User: The target is a 4-hydroxybenzoyl-CoA thioesterase from Planctomycetota: MSCTFKTTRRVEFHETDMAGIVHFANFYKYMEQAEHEYFRSLGLTIVDKQADGSIIGWPRVSAQCSFESPAYYGDLLEIRLNIERIGVKSLTMEYDLWRGKTKIARGRMKTVCCQFTHGSPMQSIAIPEWMLLKFEASMDQAE

The starting design is a 63-residue minibinder: GKKYRLKAFYYYDMDDNEVMVKIKAYDAETGELEKTVKRYYDADEISSPQDAFEKAYAKLDLN

Here is the predicted structure of the unmutated complex.
């Protein structure tokens, strides 16, 4: 019930081993996809070009995943994303992956709001207020 | 074969431009930690966390 964002994904054949079981690294891709879809649902992108030519991006600084049950080719996974914490410069998100009533995996990722201009290293920045407001509004409307 | 439960961790150090990956394999029946791989990569060689995990998993050698 209480999740910030929810999406689904069908497991494809090339994501599974010879036993039809999803290789664990692909769960990371599923979580990344959910994050991208969440940003898009807010009218955001994870690579946002500014008027001055600089880019706001969201590199991942940490990630972990626990695998509780196997997922198989053809499974329809429900991916529930919750914002665990909004920091000054970072987002920490939790992911719960389900097949029906079966818990498949739980993940956690931290990303940092960064700005760079072409030819310069990225610098972490405070989350712009206009983005922060969108994240907060989506959490207030979570069911 | 023997069944394992995995825990996988990814960390990106932006200052050093370095990715660290750690994968732990626990015996699914006893819960005991049996194997660990920890790898460091130049972040320029890693396209995604998935890519890093695949590279590190190849070193874990679960039989």
């Amino acid at each position: 019930m209480s999740c910030t964002f929810k999406t689904t994904r069908r497991v494809e054949f090339h994501e599974t081993d010879m036993a039809g079981i999803v290789h664990f690294a692909n769960f990371y891709k599923y979580m990344e996809q959910a994050e991208h879809e969440y940003f898009r649902s807010l009218g955001l992108t994870i690579v946002d070009k500014q008027a001055d030519g600089s880019i706001i991006g969201w590199p991942r600084v940490s990630a972990q995943c626990s695998f509780e049950s196997p997922a198989y080719y053809g499974d329809l996974l429900e991916i529930r994303l919750n914002i665990e914490r909004i920091g000054v410069k970072s987002l920490t998100m939790e992911y719960d992956l389900w097949r029906g009533k079966t818990k498949i995996a739980r993940g956690r990722m931290k990303t940092v709001c960064c700005q760079f201009t072409h030819g310069s290293p990225m610098q972490s920045i405070a989350i712009p207020e206009w983005m922060l407001l969108k994240f907060e509004a989506s959490m207030d409307q979570a069911e | 074969g023997k069944k394992y439960r995995l825990k996988a961790f990814y960390y990106y150090d932006m200052d050093d431009n370095e990715v660290m990956v750690k994968i732990k394999a626990y015996d699914a029946e006893t819960g005991e930690l049996e194997k660990t791989v920890k790898r460091y990569y130049d972040a320029d060689e890693i396209s995604s966390p998935q890519d890093a995990f695949e590279k590190a998993y190849a070193k874990l050698d679960l039989n």

How does it sit?

Advisor: Its first strand pairs with the target's strand from Val61 to Cys65, while its helix rests against target His23, Phe24, Ala25, Tyr28 and Lys29. Every structure and binding outcome here is a prediction from a modeled interface, not a measurement.

User: What does changing binder leucine 6 to phenylalanine do?

Advisor: Predicted binding is essentially unchanged. Both side chains lie against target Phe24 and Phe67, and an added backbone hydrogen bond to Phe67 brings no clear benefit. The starting design remains the template, the basis for further changes.

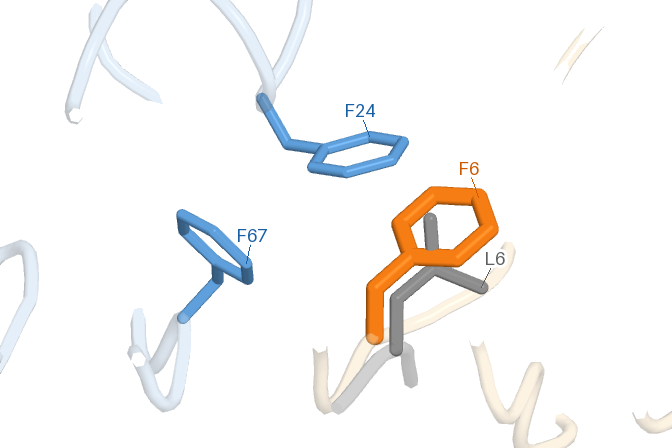
Leucine 6 (gray) to phenylalanine (orange), with target Phe24 and Phe67 (blue). Throughout, dashed lines are the polar contacts of just the one model drawn; some don't hold up in repeat predictions, and the text doesn't count them.

User: What about methionine 14 to tryptophan, proline 49 to tyrosine and tyrosine 57 to threonine?

Advisor: That design scores far below the template and has no reliable placement. The original residues touch target Val61, Tyr28 and Phe24, respectively. Crowding or lost aromatic packing could be responsible.

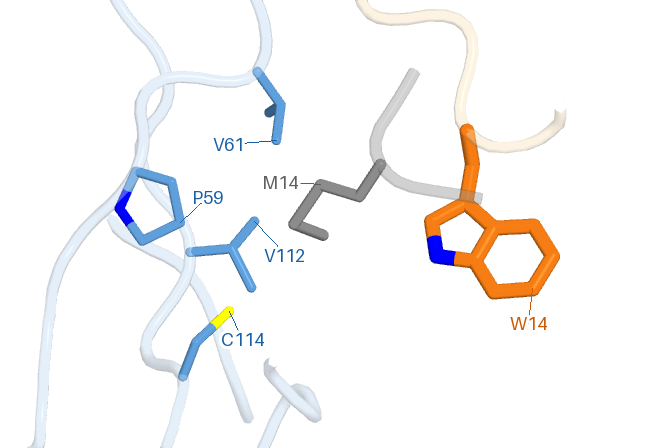
Methionine 14 to tryptophan, overlaid on the earlier pose, near target Val61, Val112 and Cys114.

User: And phenylalanine 9 to isoleucine, tyrosine 10 to alanine and tyrosine 12 to glutamine?

Advisor: The calculation strongly disfavors it, leaving its position uncertain. The template's aromatic rings cover the target from Arg60 to Gln64, so removing them together probably strips away packing that supports the paired strands.

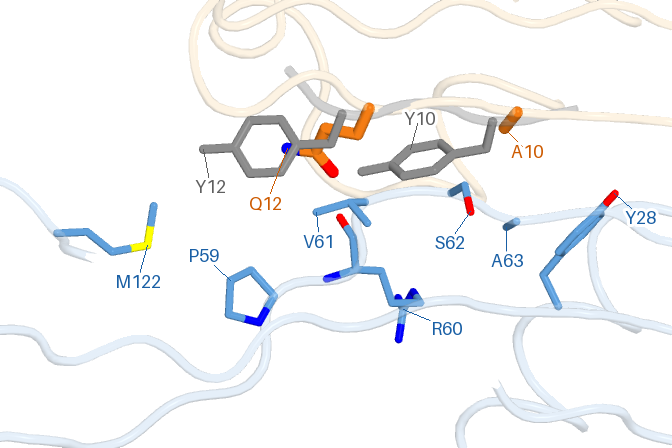
Tyrosine 10 to alanine and tyrosine 12 to glutamine, along target Pro59 to Ala63.

User: How does glutamine 50 to alanine fare?

Advisor: It comes out ahead in the prediction and becomes the template. This helix position loses its hydrogen bond to target Asn26 but still touches Lys29. Binder Glu54 now reaches target Ala25, and binder Pro49 trades target Tyr28 for Arg60, suggesting that a smaller side chain lets the helix settle differently.

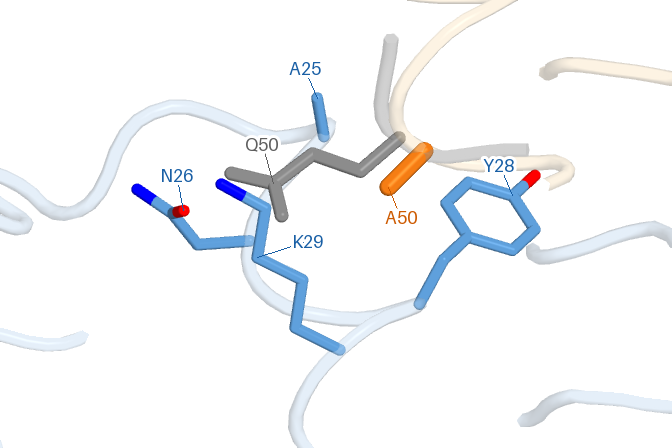
Glutamine 50 to alanine, beside target Ala25, Asn26 and Lys29.

User: What about phenylalanine 9 to tyrosine, tyrosine 10 to methionine, proline 49 to isoleucine and phenylalanine 53 to glutamate?

Advisor: Predicted binding is greatly reduced, and no dependable pose emerges. Binder Phe53 ordinarily meets target Phe24 and Tyr28, where a charge is probably costly, though the other changes may contribute.

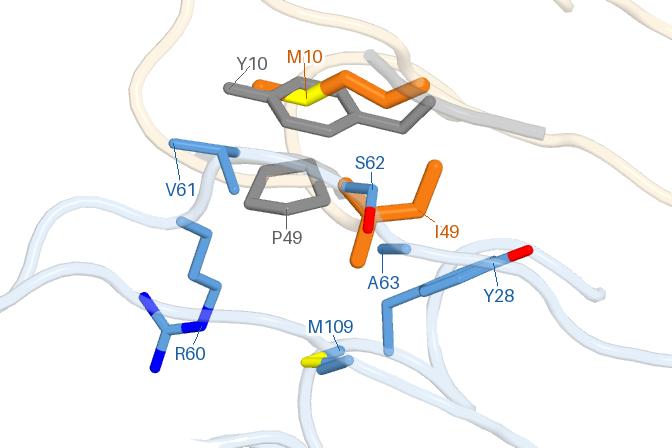
Tyrosine 10 to methionine and proline 49 to isoleucine, overlaid on the earlier pose, near target Tyr28, Arg60 and Ala63.

User: And alanine 8 to serine?

Advisor: This scores above the template and replaces it. Serine keeps alanine's contacts, while its hydroxyl adds hydrogen bonds to target Tyr28 and the backbone of Cys65. A small polar group seems well matched to these partners beside the paired strands.

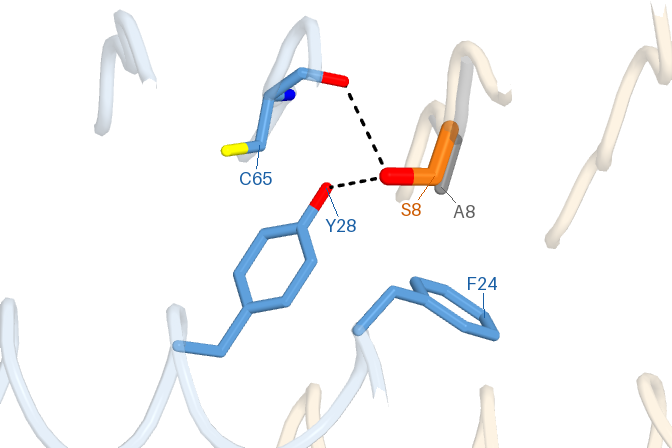
Alanine 8 to serine, with target Phe24, Tyr28 and Cys65.

User: What happens with tyrosine 10 to phenylalanine, proline 49 to isoleucine and phenylalanine 53 to methionine?

Advisor: Predicted binding improves, and all three carry forward. Binder Phe10 preserves the strand pairing, Ile49 keeps contact with target Tyr28 and Arg60, and Met53 reaches target Ala25 as well as Phe24 and Tyr28. A closer hydrophobic fit may outweigh the lost salt bridge between binder Glu54 and target Lys29, but no single change can take the credit.

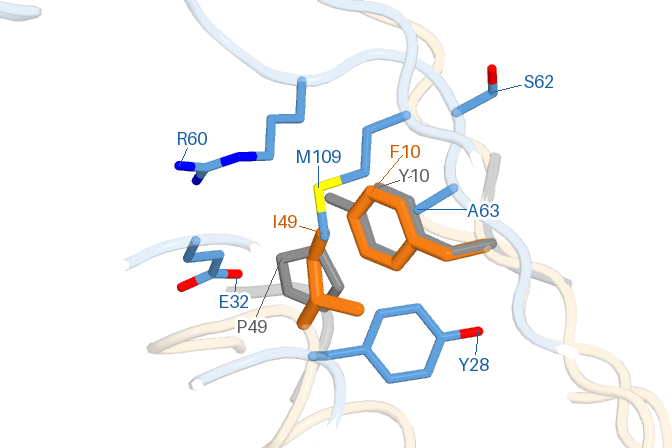
Tyrosine 10 to phenylalanine and proline 49 to isoleucine, near target Tyr28, Arg60 and Ala63.

User: How about tyrosine 12 to tryptophan?

Advisor: It scores about level, so the template stays. The larger ring extends beyond target Val61 to Pro59 and Met122, while binder Met14 loses target Cys114, perhaps offsetting the gain.

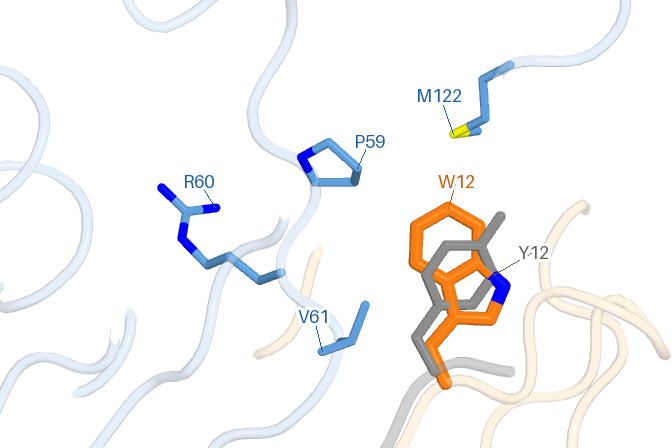
Tyrosine 12 to tryptophan, with target Pro59, Val61 and Met122.

User: And leucine 6 to arginine, isoleucine 49 to methionine, alanine 50 to valine and glutamate 54 to arginine?

Advisor: This design comes out far behind in the prediction. Most contacts persist, binder Met49 adds target Met109, and position 54 switches from target Ala25 to His23, so the contacts alone do not explain it. Charge at position 6 or bulk at 50 might.

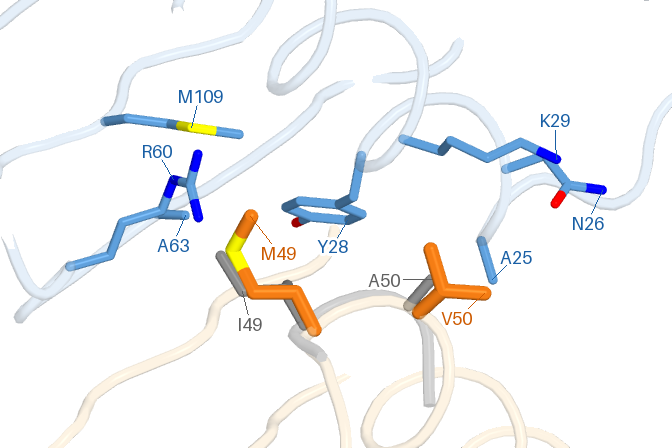
Isoleucine 49 to methionine and alanine 50 to valine, near target Tyr28, Lys29 and Met109.

User: What about isoleucine 49 to leucine, alanine 50 to glutamine and methionine 53 to phenylalanine?

Advisor: It scores below the template. Binder Leu49 adds target Ala63 and Met109, and Gln50 regains its hydrogen bond to target Asn26, while Phe53 loses target Ala25. The result fits the earlier preference for alanine at 50 without isolating it.

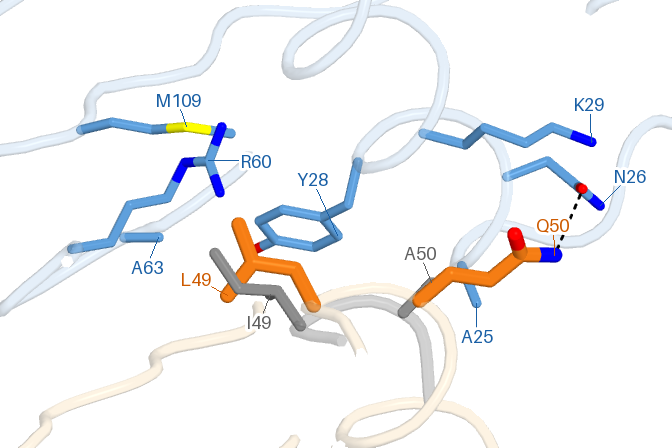
Isoleucine 49 to leucine and alanine 50 to glutamine, near target Asn26, Ala63 and Met109.

User: How do arginine 5 to phenylalanine, methionine 14 to valine and glutamate 54 to phenylalanine fare?

Advisor: The calculation disfavors them. Position 5 loses a hydrogen bond to the backbone of target Glu68, and the shortened loop residue 14 no longer holds target Val61, Cys114 or Met122. Binder Phe54 spreads over target His23, Ala25 and Asn26, apparently without compensating.

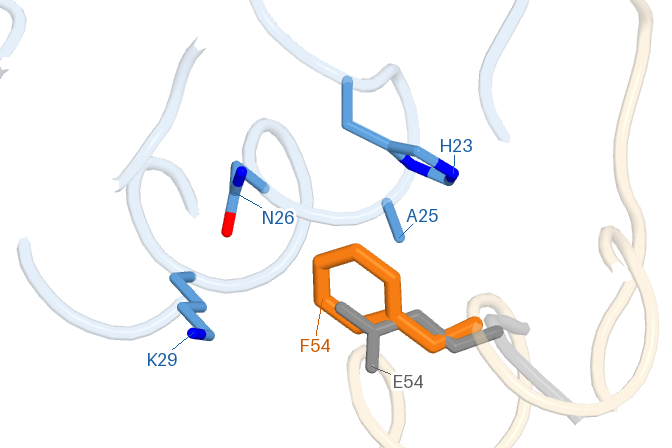
Glutamate 54 to phenylalanine, with target His23, Ala25 and Asn26.

User: And lysine 7 to threonine, serine 8 to leucine and phenylalanine 10 to leucine?

Advisor: Predicted binding is sharply reduced, and the binder cannot be placed with confidence. Leucine cannot make Ser8's side-chain hydrogen bond to target Tyr28 and may be too bulky there. Packing against target Ser66, Ser62 and Ala63 could also suffer from the other changes.

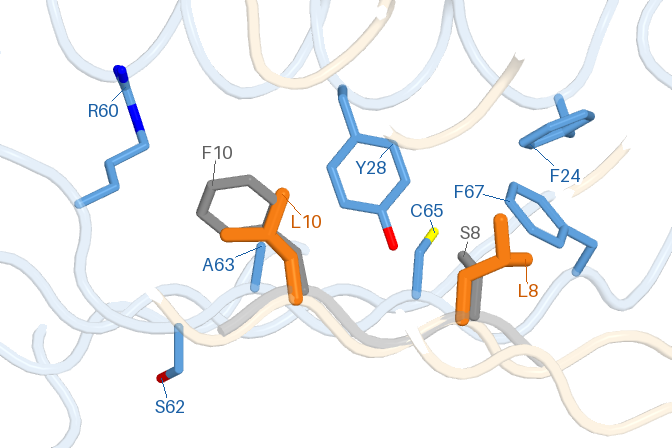
Serine 8 to leucine and phenylalanine 10 to leucine, near target Tyr28, Ala63 and Cys65.

User: What does arginine 5 to lysine do?

Advisor: Predicted binding is about the same, and the template keeps arginine. Lysine only grazes target Phe67 and Glu68, so arginine's hydrogen bond to the Glu68 backbone appears dispensable.

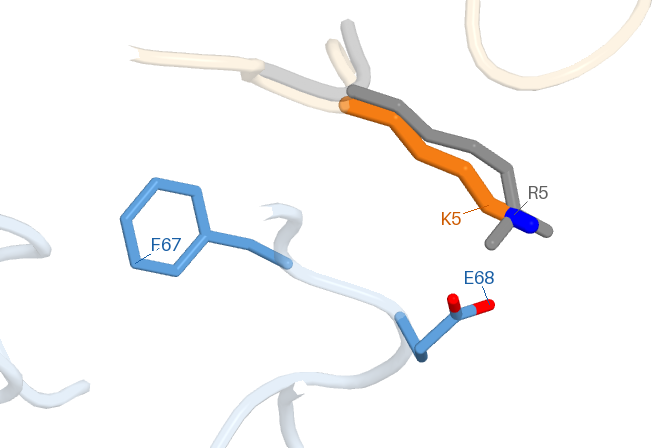
Arginine 5 to lysine, beside target Phe67 and Glu68.

User: And methionine 53 to glutamate?

Advisor: It scores far below the template. Glutamate still touches target Phe24, Ala25 and Tyr28, and even hydrogen bonds to Tyr28. That probably cannot repay the cost of removing water from a carboxylate on this hydrophobic patch.

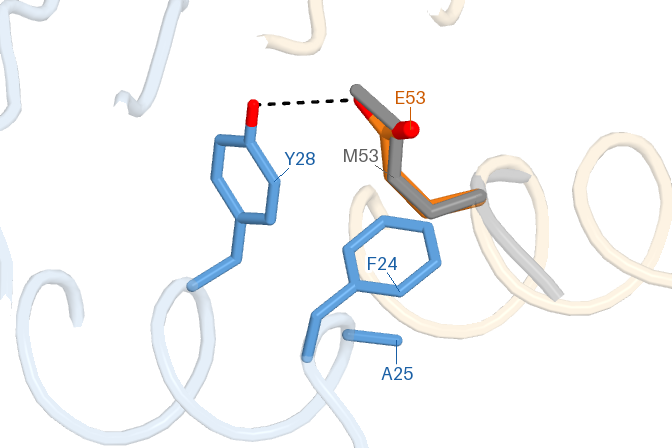
Methionine 53 to glutamate, with target Phe24, Ala25 and Tyr28.

User: What about lysine 7 to glutamine, tyrosine 11 to lysine, tyrosine 12 to tryptophan and glutamate 54 to arginine?

Advisor: The calculation favors this design, making it the template. Binder Gln7 gains a hydrogen bond to target Ser66, Trp12 adds target Pro59, and Arg54 meets target His23, while Lys11 only brushes the target's strand. Tryptophan alone makes little difference, so the gain presumably involves the other changes or their combination.

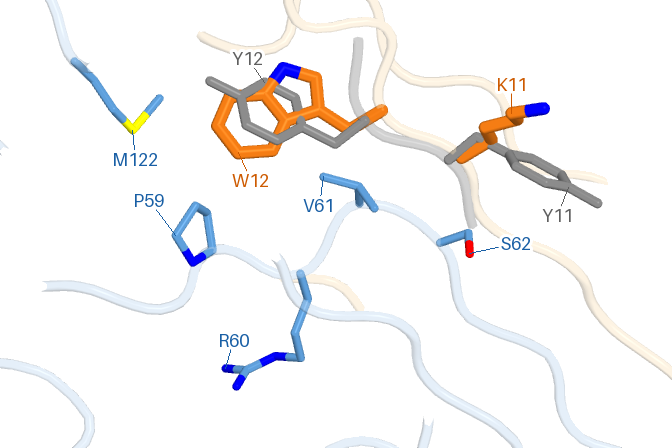
Tyrosine 12 to tryptophan and tyrosine 11 to lysine, near target Pro59, Val61 and Ser62.

User: And leucine 6 to arginine by itself?

Advisor: It comes out behind in the prediction. The contacts with target Phe24 and Phe67 remain, including the backbone hydrogen bond, suggesting that these rings prefer an uncharged, hydrophobic neighbor.

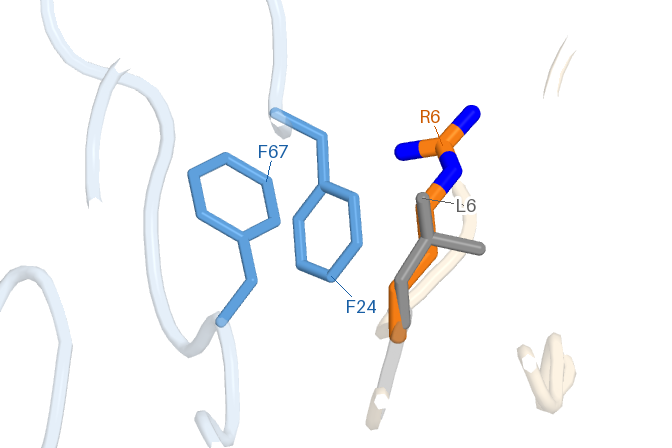
Leucine 6 to arginine, with target Phe24 and Phe67.

User: Which design is best overall?

Advisor: The current template, which carries Gln7, Ser8, Phe10, Lys11, Trp12, Ile49, Ala50, Met53 and Arg54. It scores far above the start, with a confidently predicted interface.

Its sequence is: GKKYRLQSFFKWDMDDNEVMVKIKAYDAETGELEKTVKRYYDADEISSIADAMRKAYAKLDLN

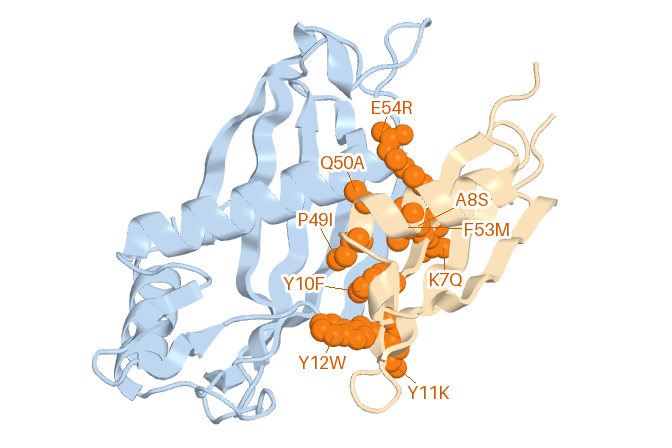
The final complex, with the target pale blue, the binder pale orange and changed side chains as orange spheres.

User: What does this target want from a binder?

Advisor: The predictions favor a strand whose positions 6, 8, 10 and 12 pair with the backbones of target Phe67, Cys65, Ala63 and Val61. That strand does best with leucine or phenylalanine at 6, a small hydrogen-bonding serine at 8, and aromatic rings at 10 and 12, though the need for those rings is inferred from grouped changes.

On the binder's helix, they favor a small alanine at 50 and hydrophobic side chains at 49 and 53, with Met53 covering target Phe24, Ala25 and Tyr28. They disfavor arginine at 6, glutamate at 53 and stripping the strand of its aromatics. Extra contacts or hydrogen bonds do not reliably improve predicted binding, so each side chain should suit the surface it covers.